Engineer: The target is a DUF6415 family natural product biosynthesis protein from Streptomyces.

Target sequence: MHTSTHTVLHDPDGLIEAELPLDREPYECLVKAVLAWTGEDTLAERDYEQIGLQLTGHARAVASDVRRRANQLPKDSGPRALADVVLREAEGRLSTTLEGTVRCVQNRARLVRALYERLDRLEAAALAPEKVAPSSS

Starting minibinder: MSVEKLTREELEEILERSYEMAERLKDTPDFPPTFYSYILEYIKLYKKGKLTYRQIQKLVAIYLDLKILDKQDERRKRKRRRRR

Analyst: Every structure and outcome here is a computed prediction, with nothing measured in a lab.

Engineer: The first trial is I68N. In the binder's third helix, Ile68 rests against the target's Ala33, Trp37 and Ile51. How would you characterise the impact on the bound state?

Analyst: It is predicted to be greatly destabilised, with no reliable pose. Polar asparagine probably suits this hydrophobic patch poorly. The starting design remains the reference, the best so far, on which the next change is made.

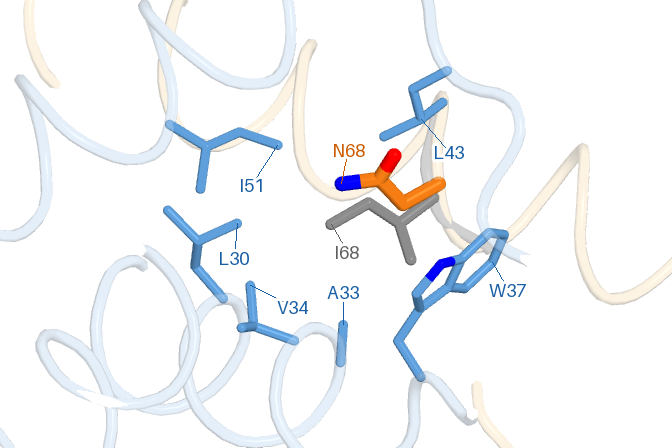
I68N overlaid on the earlier pose, with the old side chain gray, the new one orange, and target residues including Ala33, Trp37 and Ile51 blue. Throughout, dashed lines are the polar contacts of just the one model drawn; the text follows the consensus of the predictions, so the two can differ.

Engineer: Val60, in the same helix, grazes target Leu9 and Gln54. Does V60L undermine what the reference does well?

Analyst: No, it is predicted to build on it, and V60L is kept. Leucine only brushes target Gln54, so the contacts don't explain the gain.

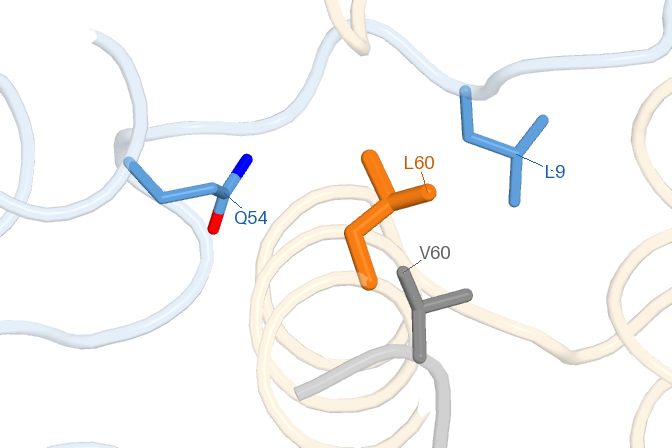
V60L with target Leu9 and Gln54.

Engineer: The binder's loop residue Pro32 meets target Cys29, and its Leu64, in helix 3, meets target Gln50, Ile51 and Gln54. Is the binder improved by P32V+L64E?

Analyst: It appears not; predicted binding is far worse, and both are dropped. No dependable pose emerges. A looser loop or a charge beside target Ile51 could be responsible, but the two can't be separated.

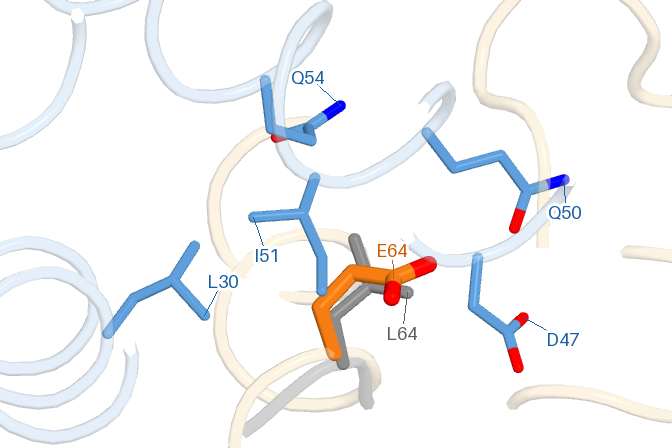
L64E overlaid on the earlier pose, with target Asp47, Gln50, Ile51 and Gln54.

Engineer: Tyr38, in binder helix 2, just reaches target Glu25. I'm worried Y38R might wreck binding. Should I be?

Analyst: No, it is expected to enhance it. In a shifted pose, arginine forms salt bridges with target Asp23 and Glu25 and lies against Pro26, so complementary charge probably helps. Binder Ile68 gains target Val34, while binder Leu64 loses target Gln54. Y38R joins the reference.

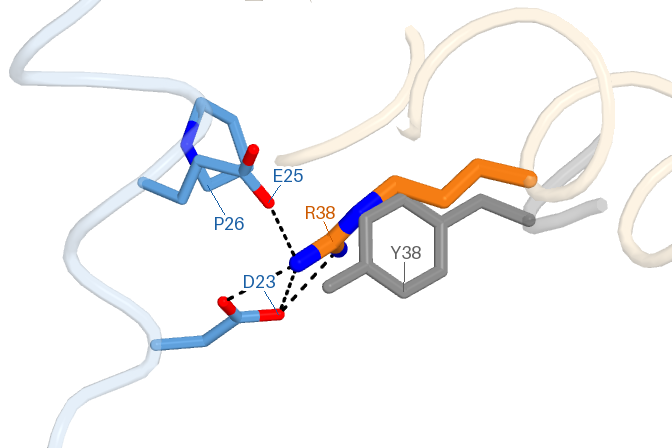
Y38R with target Asp23, Glu25 and Pro26.

Engineer: In binder helix 3, Leu69 skims target Ala33, and Lys71 skims target Thr42 and Leu43. What's L69Q+K71R likely to do to binding?

Analyst: Likely nothing much, by the prediction. Glutamine finds no lasting partner, and arginine hydrogen-bonds to target Thr42. The effects may be small or may cancel. Neither is kept.

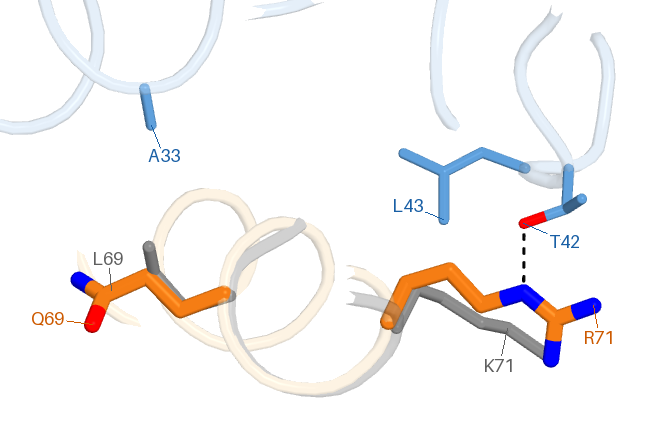
L69Q+K71R with target Ala33, Thr42 and Leu43.

Engineer: Binder Ile68 now sits among target Ala33, Val34, Trp37 and Ile51. Evaluate the effect of I68W on affinity.

Analyst: Predicted affinity falls sharply. The pose shifts, and tryptophan keeps target Ala33 and Trp37 but trades Val34 and Ile51 for Asp41 and Leu43. Together with I68N, this suggests the site needs a hydrophobic side chain of moderate size. Isoleucine stays.

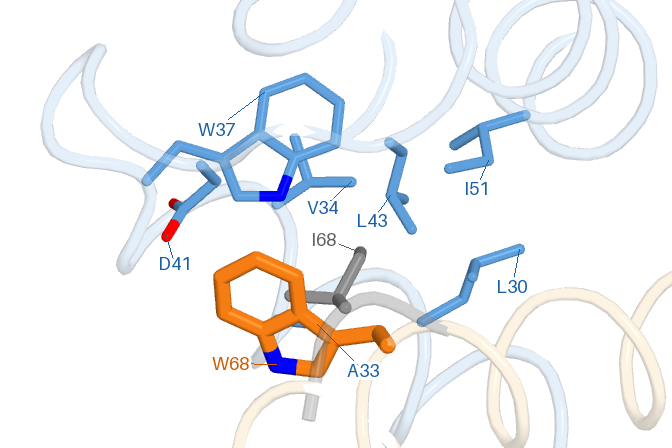
I68W with target Ala33, Val34, Trp37, Asp41, Leu43 and Ile51.

Engineer: Binder Arg38 pairs with target Asp23 and Glu25 and touches Pro26. How would you characterise the impact of R38N?

Analyst: The modelled bound state is strongly destabilised. Asparagine holds no steady contact, the pose moves, and other contacts rearrange. Being short and neutral, it presumably can't replace the salt bridges. Arginine stays.

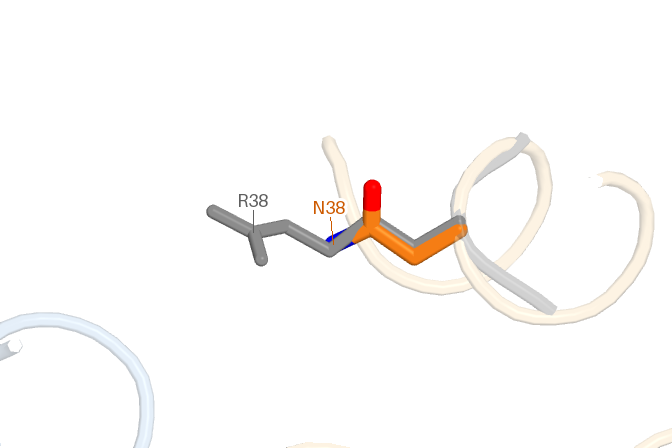
R38N, with the old binder overlaid on the new pose and no target residue near enough to draw.

Engineer: Ile62, in binder helix 3, only brushes target Pro26. Does I62A undermine the reference?

Analyst: Yes, severely in the prediction, so it is dropped. No trustworthy pose remains. Such a faint contact hardly explains that; isoleucine may support the binder's own fold.

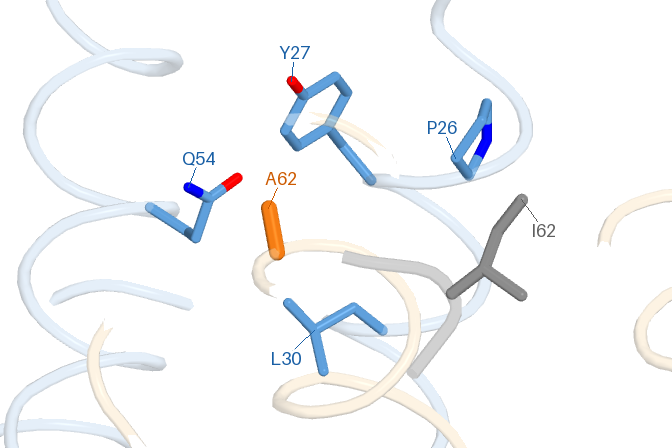
I62A overlaid on the earlier pose, with target Pro26, Tyr27, Leu30 and Gln54.

Engineer: Phe35, in binder helix 2, lies against target Pro26 and Cys29. Is the binder improved by F35W?

Analyst: It appears not; computed binding worsens greatly. Tryptophan keeps only target Cys29, while binder Thr34 loses target Glu25 and binder Arg38 loses target Pro26. The larger ring may unsettle its neighbours. The reference stands.

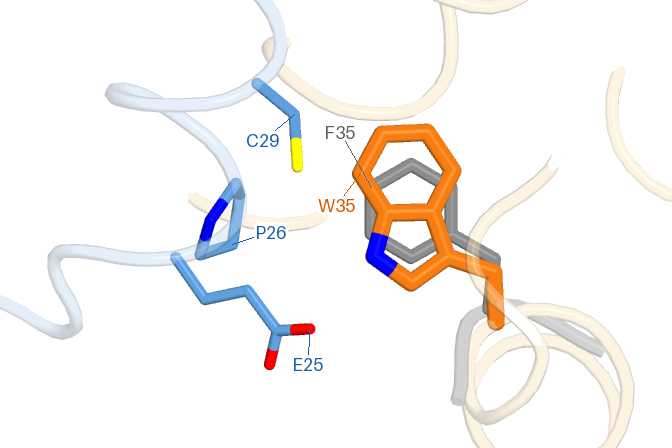
F35W, with the old binder overlaid on the new pose, beside target Glu25, Pro26 and Cys29.

Engineer: Arg54, in binder helix 3, has a glancing contact with target Ile16. Should I worry that R54F might wreck binding?

Analyst: Yes, binding is predicted to be far worse. Phenylalanine finds no stable contact, the pose shifts, and binder Ile68 loses target Val34. Arginine stays, though its slight contact doesn't account for so large a loss.

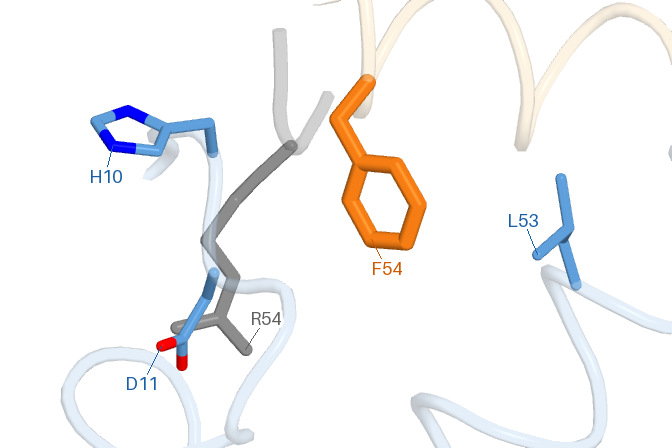
R54F, with the old binder overlaid on the new pose, near target His10, Asp11 and Leu53.

Engineer: Val3, in the binder's opening loop, has no lasting target contact. What's V3L likely to do to binding?

Analyst: Likely diminish it, according to the prediction. Leucine just grazes target Gln50, which offers no clear explanation. Valine stays.

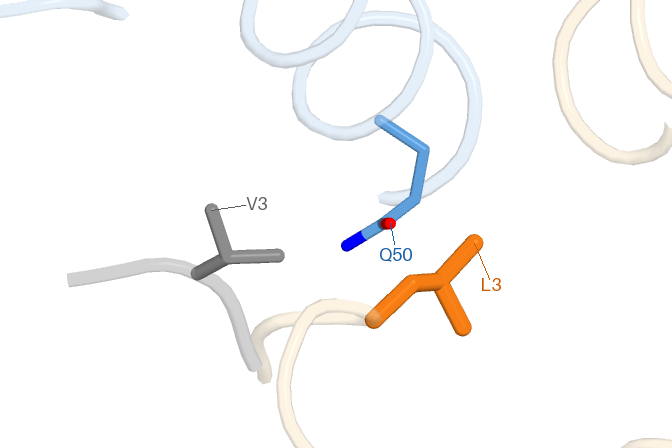
V3L, with the old binder overlaid on the new pose, near target Gln50.

Engineer: Back to binder Phe35, against target Pro26 and Cys29. Evaluate the effect of F35D on affinity.

Analyst: Computed affinity drops steeply. Aspartate makes no steady contact, the pose shifts, and binder Asp65 loses its hydrogen bond to the target's Leu30 backbone. This largely nonpolar spot seems to resist charge as well as tryptophan's bulk. Phenylalanine stays.

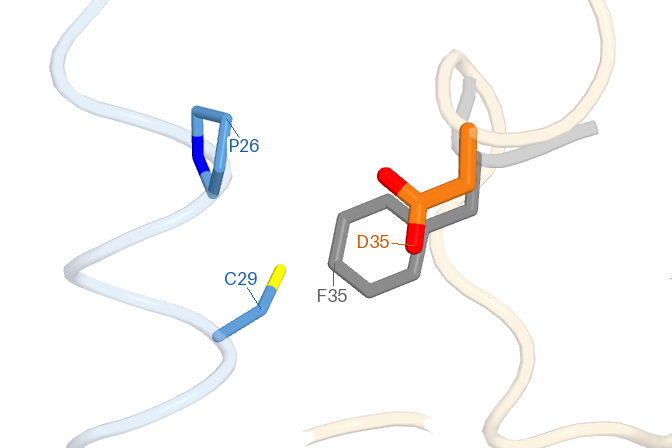
F35D with target Pro26 and Cys29.

Engineer: Gln57, in binder helix 3, hydrogen-bonds to target Gln54. How does Q57A affect the bound state?

Analyst: It is predicted to be heavily destabilised. The binder adopts a different pose, with alanine only skimming target Leu9. Glutamine's hydrogen bond may help position the helix, and the reference stands.

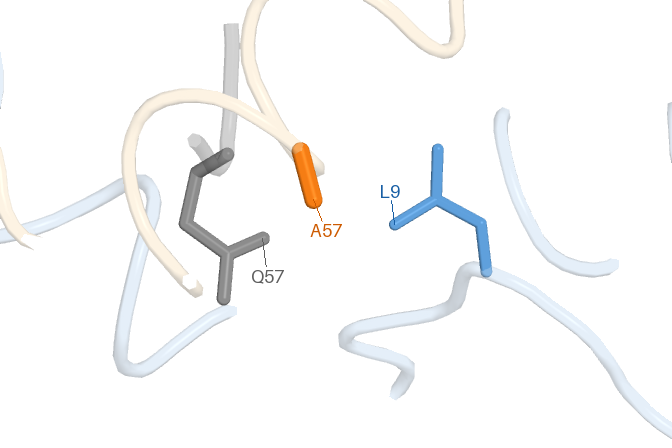
Q57A, with the old binder overlaid on the new pose, near target Leu9.

Engineer: Asp65, also in helix 3, contacts target Cys29 and Leu30 and hydrogen-bonds to the latter's backbone. Does D65T undermine that?

Analyst: No, the prediction improves on the reference, and D65T is kept. Threonine retains the packing with both residues, though not the hydrogen bond here. An uncharged side chain probably costs less to bury on this surface.

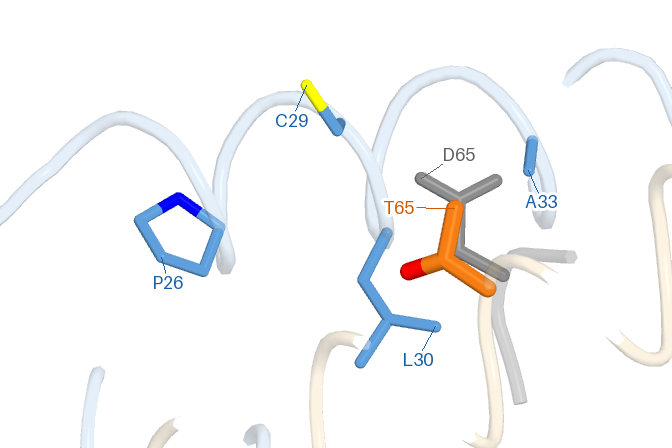
D65T with target Pro26, Cys29, Leu30 and Ala33.

Engineer: In binder helix 2, Thr34 touches and hydrogen-bonds to target Glu25, while Phe35 covers target Pro26 and Cys29. Is the binder improved by T34R+F35M?

Analyst: It appears not; predicted binding is about the same. Arginine forms a salt bridge with target Glu25, and methionine keeps only Cys29. Binder Lys58, Leu60 and Ile68 pick up target Pro26, Leu9 and Ile51, respectively. Gains may offset losses, but neither change is isolated, and neither is kept.

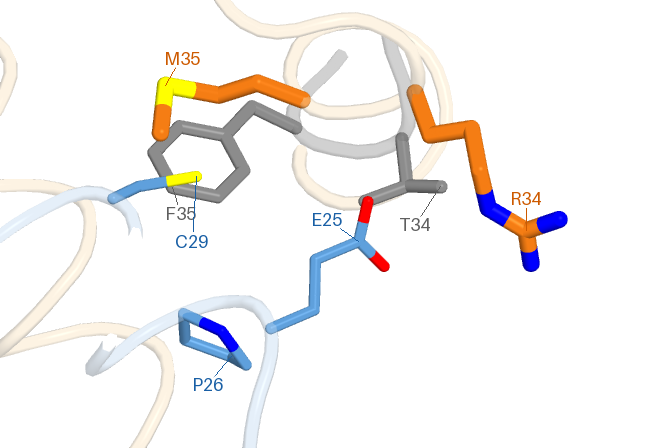
T34R+F35M with target Glu25, Pro26 and Cys29.

Engineer: In helix 3, binder Lys58 forms a salt bridge with target Glu17 and touches Asp23 and Tyr27. Binder Leu64 meets target Gln50 and Ile51. I'm worried K58S+L64Y might wreck binding. Should I be?

Analyst: No, binding is predicted to improve, and both are kept. Serine hydrogen-bonds to target Asp23, and tyrosine adds target Asp47 to leucine's contacts. As the pose shifts, binder Met1's backbone bonds to target Gln50, and binder Arg54 engages target Glu17. Broader packing or a closer fit may help, but neither change can take sole credit.

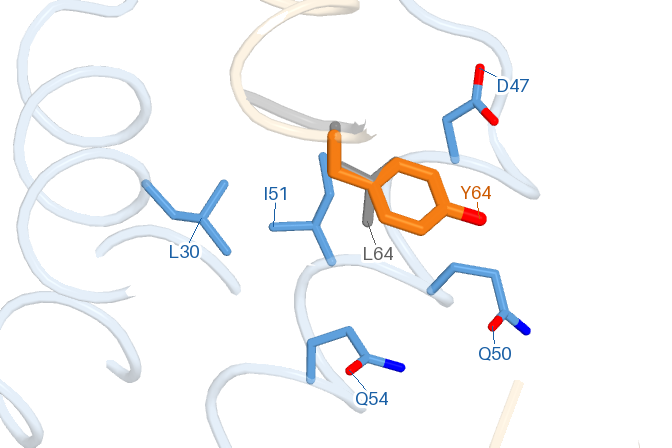
L64Y with target Leu30, Asp47, Gln50, Ile51 and Gln54.

Engineer: Which design is best overall?

Analyst: The one carrying Y38R+K58S+V60L+L64Y+D65T. It is predicted to bind far better than the start, with a confidently modelled interface.

Final sequence: MSVEKLTREELEEILERSYEMAERLKDTPDFPPTFYSRILEYIKLYKKGKLTYRQIQSLLAIYYTLKILDKQDERRKRKRRRRR

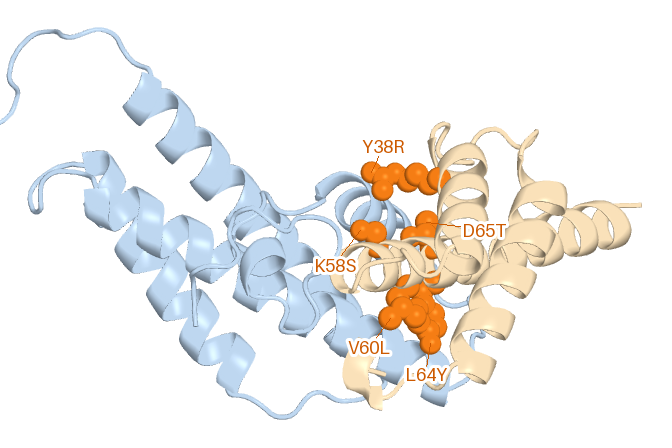
The final complex, with the target pale blue, the binder pale orange, and side chains that differ from the start as orange spheres.

Engineer: What does this target want from a binder?

Analyst: The predictions favor a well-fitted, uncharged centre. Binder position 68 suits isoleucine, against target Ala33, Val34, Trp37 and Ile51. Position 35 suits phenylalanine, over target Pro26 and Cys29, with methionine tolerated alongside T34R. Position 65 prefers threonine to aspartate beside target Cys29 and Leu30.

Around that centre, they favor positive side chains facing the target's acids, most clearly binder Arg38 with target Asp23 and Glu25. Binder Lys67 and Arg75 also pair with target Asp47 and Glu40, though no trial tests them. Along binder helix 3, they favor keeping Arg54, Gln57 and Ile62, and adopting Leu60 and the pair Ser58 and Tyr64.

They argue against polar or oversized replacements at binder positions 35 and 68, against losing the charge at 38, and against P32V+L64E and V3L. They also caution against treating a lightly contacting residue, such as Ile62, as free to change.